Scientist: The target is a GNAT-family acetyltransferase from Betaproteobacteria: MSAQLDPSHLSTRLIESTQDWQQFDKLLRTYAATDLDQPHLSSIWKDLDDLPARYGPPHGAAFLLIAQSNTDLEAEVIGCGALASTKMQGACEIKRLFIQPAFRGQGGSKVLIRDLLEKAQAEGYDQAVLSTWQSNSTGLALYQALGFLPVPSFKSHPNSELIFLGRSLRATDAHTSP

The starting design is a 69-residue minibinder: MVEKKKIILQAYRRDEDGNRDLVVLGRLDYERDGDKVTIKRLYVFAKDNPEDMEELLKLMREALEELRR

Where does it sit?

Colleague: Its strands lie against a mostly helical stretch of the target, from Lys26 to Trp45. The site offers nonpolar surface at Ala33, Pro39 and Trp45, and accessible backbone around the loop at Leu36 and Asp37. All the structures and binding changes here are computed predictions, not measurements.

Scientist: The first round is K6W+R27V+Y43M. Binder Lys6, on the first strand, hydrogen-bonds to the backbone of target Thr34. Arg27, on the second, bonds to the target backbone at Ala33, Leu36 and Asp37. Tyr43, on the third, rests on target Pro39 and His40, hydrogen-bonding to the histidine. Does the variant lose or gain affinity?

Colleague: It is predicted to lose affinity, so the starting design remains the incumbent, our best so far. The variant has no reliable placement on the target. Losing those hydrogen-bonding groups is a plausible cause, though no single substitution can be blamed.

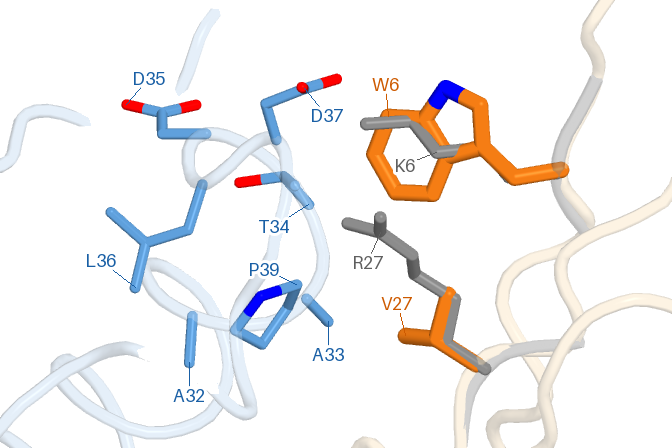
K6W and R27V are overlaid on the earlier pose near target Ala33, Thr34, Leu36 and Asp37, with old side chains gray, new ones orange and target residues blue. Here and below, any dashes link polar atoms that lie close in one sampled model; the text counts only contacts that most of the models share.

Scientist: Binder Lys58, on the helix, has no lasting target contact. How does K58R change affinity?

Colleague: It probably leaves it unchanged, by the prediction, and the incumbent stays. Arginine doesn't engage the target either, and it preserves the charge.

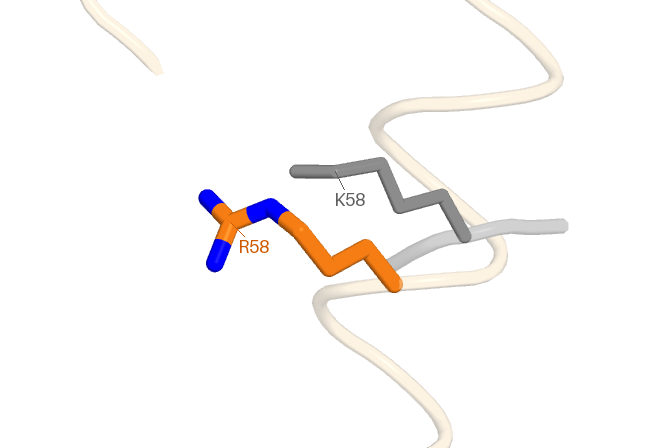
K58R is shown with no target residue near enough to draw.

Scientist: Next is D21Q+L22D+Y43L. On the binder's second strand, Asp21 forms a salt bridge with target Lys26, while Leu22 has no regular partner. Tyr43 meets target Pro39 and His40. Does binding get worse or better?

Colleague: Worse, the prediction suggests, and the pose is too uncertain to read. Glutamine lacks the charge for a salt bridge, and leucine lacks tyrosine's ring and hydroxyl, so either loss could contribute.

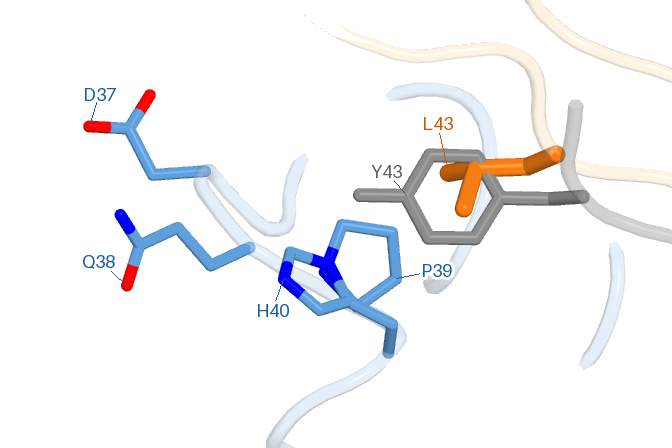
Y43L is shown beside target Asp37, Gln38, Pro39 and His40.

Scientist: In I8W+V24E+D29P, first-strand Ile8 starts against target Ala33. On the second strand, Val24 lies on target Thr30 and Asp29 grazes target Asp37. I need a binder at least as good as the incumbent. Does this clear that bar?

Colleague: No, its predicted binding falls short, with no trustworthy pose. Tryptophan may crowd the interface, glutamate puts charge where a nonpolar group sat, and proline tends to disrupt strands.

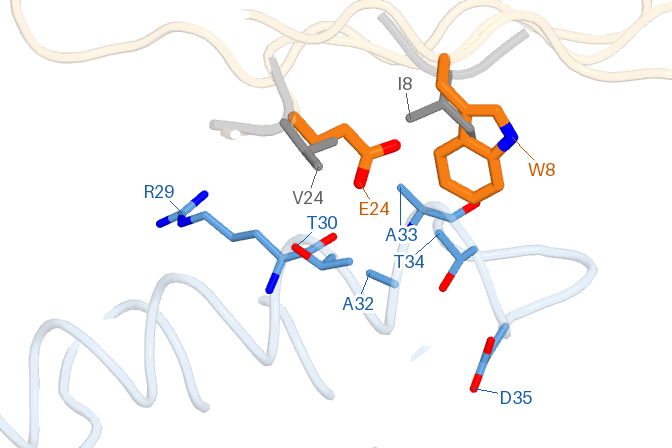
I8W and V24E are overlaid on the earlier pose near target Thr30, Ala33 and Thr34.

Scientist: K6L+R27M+F45L replaces binder Lys6 and Arg27, with their bonds to the target backbone, and Phe45, in a binder loop. Its ring meets target Ala33 and Trp45, and its backbone bonds to target Arg29. Is affinity lost or gained?

Colleague: Lost, in the prediction, so we still hold the starting design. The new contacts can't be read reliably. As in the first round, positions 6 and 27 become nonpolar, and I suspect hydrophobic bulk can't replace their hydrogen bonds.

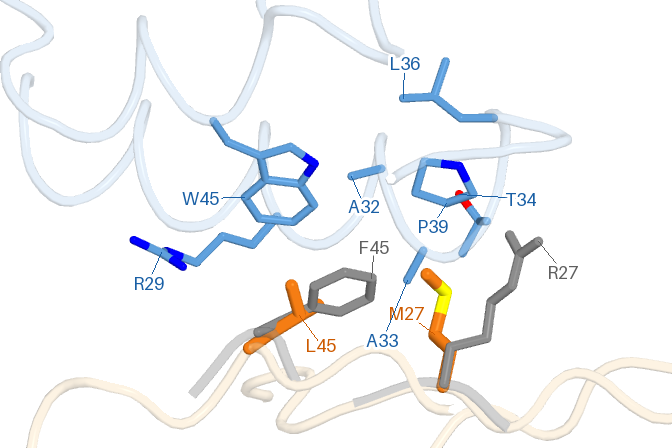
R27M and F45L are overlaid on the earlier pose near target Arg29, Ala33, Pro39 and Trp45.

Scientist: Now take D15N+N19L+D21E. Binder Asp15, on the first strand, and Asn19, on the second, have no stable contacts, while Asp21 pairs with target Lys26. How does this change affinity?

Colleague: It raises predicted affinity greatly, and the variant becomes the incumbent. Leu19 settles against target Ile66, Ala75 and Val77, Glu21 keeps the salt bridge, and Asn15 brushes target Gln19, Gln23 and Val77. Elsewhere, binder Tyr12 now meets target Glu76, binder Glu16 meets target Gln19, and binder Asp17 pairs with target Arg13. Leucine may anchor this wider interface by covering a nonpolar patch on the target's strands, but its effect isn't isolated.

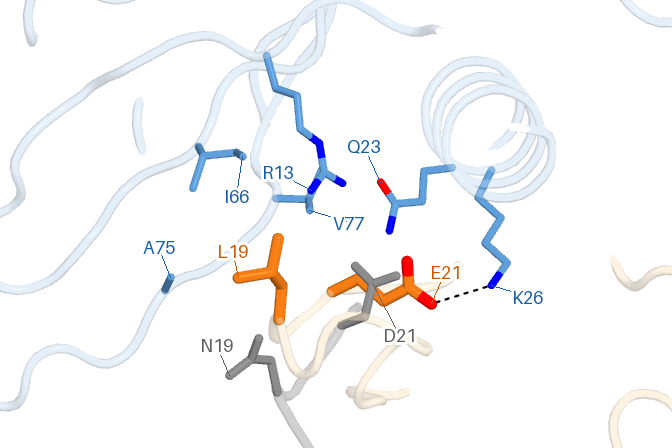
N19L and D21E are shown near target Lys26, Ile66, Ala75 and Val77, with the old binder overlaid on the new pose.

Scientist: Binder Asp17, in a loop, pairs with target Arg13 but lies near the like-charged target Asp20. Is binding worse or better with D17E?

Colleague: Better, as modelled, and the substitution is carried forward. Glu17 has the same charged neighbors and also leans on target Gln19, while binder Glu16 loses its packing there. The extra methylene may let the acid reach the arginine more comfortably.

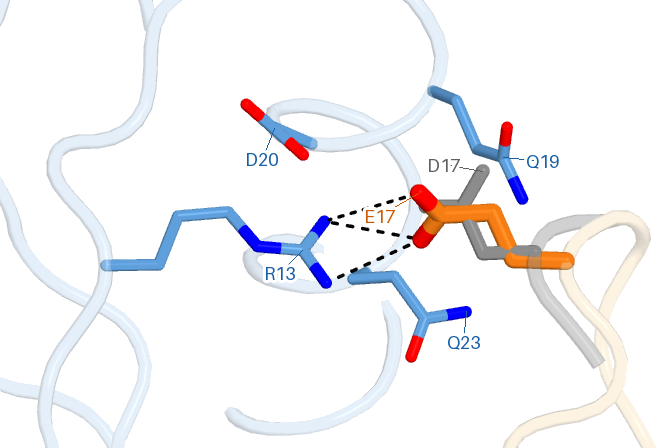
D17E is shown among target Arg13, Gln19, Asp20 and Gln23.

Scientist: Next comes E3K+Y12R+A46R. On the binder's first strand, Tyr12 lies against target Glu76 and hydrogen-bonds to it. Neither Glu3, on that strand, nor Ala46, in a loop, has a lasting partner. Does this at least match the incumbent?

Colleague: Yes, it surpasses it in predicted binding and takes its place. Lys3 stays free, and Arg12 only grazes target Glu76. Arg46 takes over from binder Lys47 both a salt bridge to target Asp25 and a position near the like-charged target Arg29. Binder Arg20 gains a bridge to target Asp72, and binder Phe45 regains its backbone bond to target Arg29. Better pairing with the target's acids may explain the gain, which belongs to the set as a whole.

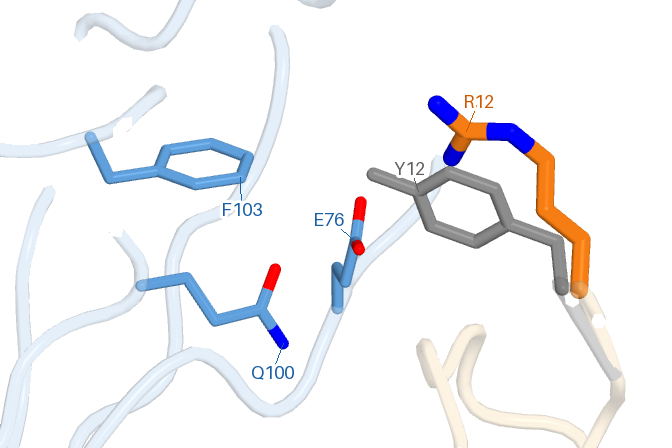
Y12R is shown near target Glu76, Gln100 and Phe103.

Scientist: Consider I8Q+R14H+R20Q. On the first strand, Ile8 now rests on target Thr34 and Arg14 pairs with target Glu74. Second-strand Arg20 pairs with target Asp72, lies along Glu74 and Glu76, and bonds backbone to backbone with Ala75 and Val77. Does the variant lose or gain affinity?

Colleague: It is predicted to lose a great deal, and no dependable pose emerges. Removing the arginines probably costs the salt bridges to this acidic stretch, though a polar residue at position 8 may hurt too.

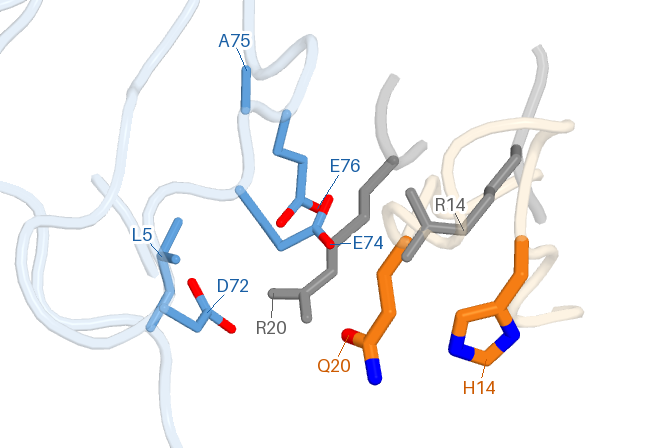
R20Q and R14H are overlaid on the earlier pose near target Asp72, Glu74, Ala75 and Glu76.

Scientist: How does D29A+F45W+R46Y change affinity? Binder Asp29 skims target Asp37, binder Phe45 nestles among target Arg29, Ala32, Ala33 and Trp45, and binder Arg46 pairs with target Asp25.

Colleague: It lowers predicted affinity sharply. The new alanine has no lasting contact. The tryptophan keeps phenylalanine's neighbors, adds target Pro39 and bonds to the backbone of target Arg29. The tyrosine rests on that arginine, but the salt bridge is gone, and binder Arg41 leaves target His40. Those losses may outweigh the added packing.

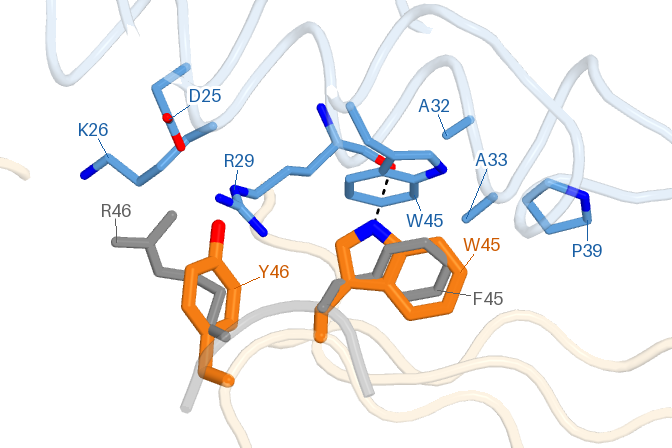
F45W and R46Y are shown near target Asp25, Arg29, Ala33, Pro39 and Trp45.

Scientist: F45M alone replaces the binder's ring in that same niche. Does binding get worse or better?

Colleague: Most likely neither, by the prediction, so the incumbent keeps Phe45. Methionine retains the backbone bond to target Arg29 and touches the same residues. That suggests a sizable nonpolar side chain is enough here, even without a ring.

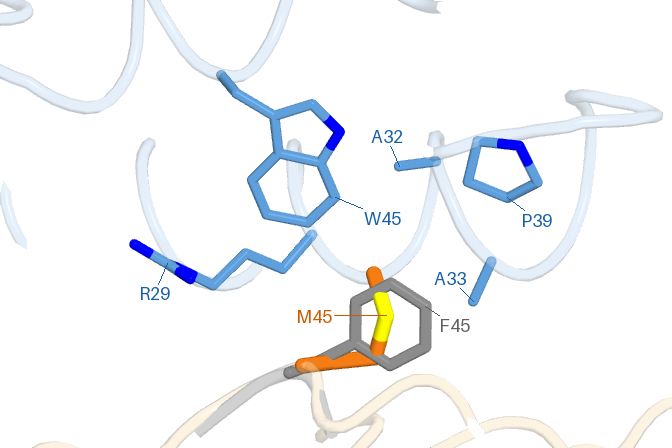
F45M is shown among target Arg29, Ala32, Ala33, Pro39 and Trp45.

Scientist: In E16D+D29G+R41M, the binder's loop residue Glu16 starts in light contact with target Gln19, as Asp29 does with target Asp37. Third-strand Arg41 lies against target His40. Is this at least as good as the incumbent?

Colleague: No, its expected binding falls short. Asp16 still brushes target Gln19, but Gly29 and Met41 hold no steady contact. Losing the histidine contact may matter, or glycine may loosen the strand.

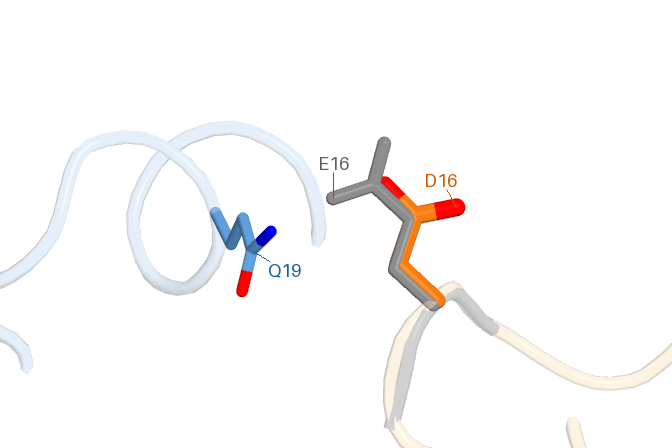
E16D is shown beside target Gln19.

Scientist: What about N15H+E17D+L22F? Binder Asn15 now rests on target Gln23, Glu17 pairs with target Arg13, and Leu22 meets target Gln100. Is affinity lost or gained?

Colleague: Much is lost, according to the prediction. Yet His15 adds target Gln19, Phe22 adds target Glu76, and Asp17 keeps the salt bridge. Binder Glu21 loses a hydrogen bond to target Gln23, and undoing D17E probably costs something, but the contacts don't explain so large a drop.

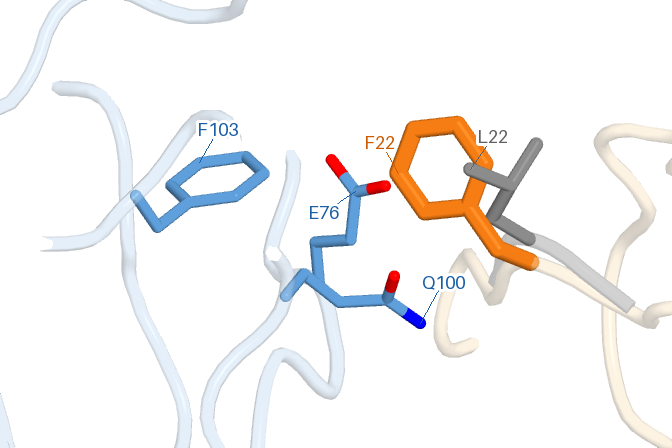
L22F is shown near target Glu76, Gln100 and Phe103.

Scientist: Binder Arg27 bonds to the target backbone at Ala33, Leu36 and Asp37, and lies against Ala33 and Pro39. How does R27A change affinity?

Colleague: It lowers computed affinity steeply. Alanine keeps none of those contacts. Binder Lys6 also loses its bond to target Thr34, and binder Phase45 its hold on target Ala32. This single substitution shows that the arginine matters, probably because its guanidinium group grips backbone carbonyls and steadies the surrounding interface.

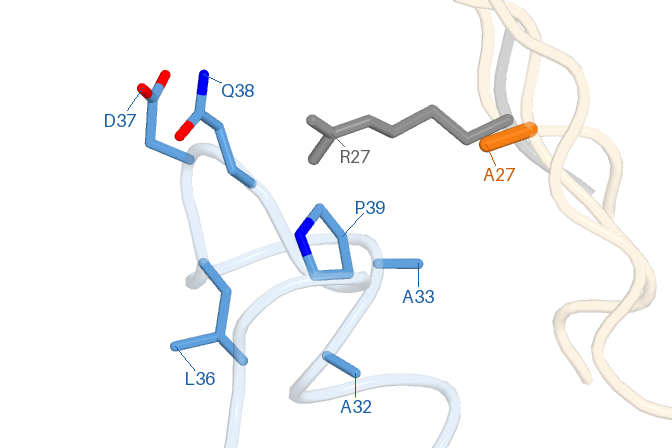
R27A is shown near target Ala33, Leu36, Asp37 and Pro39.

Scientist: Binder Tyr43 covers target Pro39 and His40 and hydrogen-bonds to the latter. Is binding worse or better with Y43I?

Colleague: Worse, as predicted from the structure. Isoleucine still touches target Pro39, but neither it nor binder Arg41 holds on to target His40. A shorter aliphatic chain seems unable to replace the ring and hydroxyl, which also fits the rounds containing methionine and leucine here.

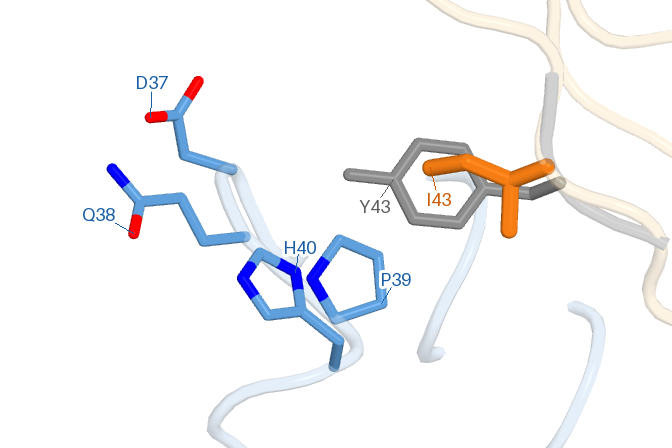
Y43I is shown beside target Asp37, Gln38, Pro39 and His40.

Scientist: Which design comes out best overall?

Colleague: The one carrying E3K+Y12R+D15N+D17E+N19L+D21E+A46R, predicted to bind far better than the start: MVKKKKIILQARRRNEEGLRELVVLGRLDYERDGDKVTIKRLYVFRKDNPEDMEELLKLMREALEELRR

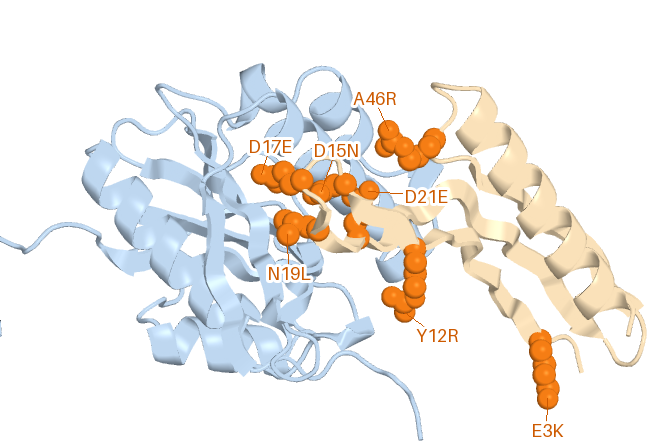
The final complex shows the target in pale blue and the binder in pale orange, with side chains that differ from the start as orange spheres.

Scientist: So what does this target want from a binder?

Colleague: Single substitutions give the clearest evidence. The predictions favor arginine at binder position 27 for the target's exposed backbone, tyrosine at 43 for target Pro39 and His40, and glutamate over aspartate at 17 for target Arg13. Position 45 accepts phenylalanine or methionine.

Less certainly, the combined rounds favor leucine at binder position 19 against target Ala75 and Val77, an acid at 21 for target Lys26, and arginines at 14, 20 and 46 for target Glu74, Asp72 and Asp25. They also support keeping binder Lys6, Arg41 and the compact nonpolar Ile8 and Val24.

The predictions argue against trading hydrogen bonds or salt bridges for hydrophobic bulk and, tentatively, against proline or glycine in the second strand. Larger rings deserve caution too, since variants carrying them can add contacts and still lose predicted affinity.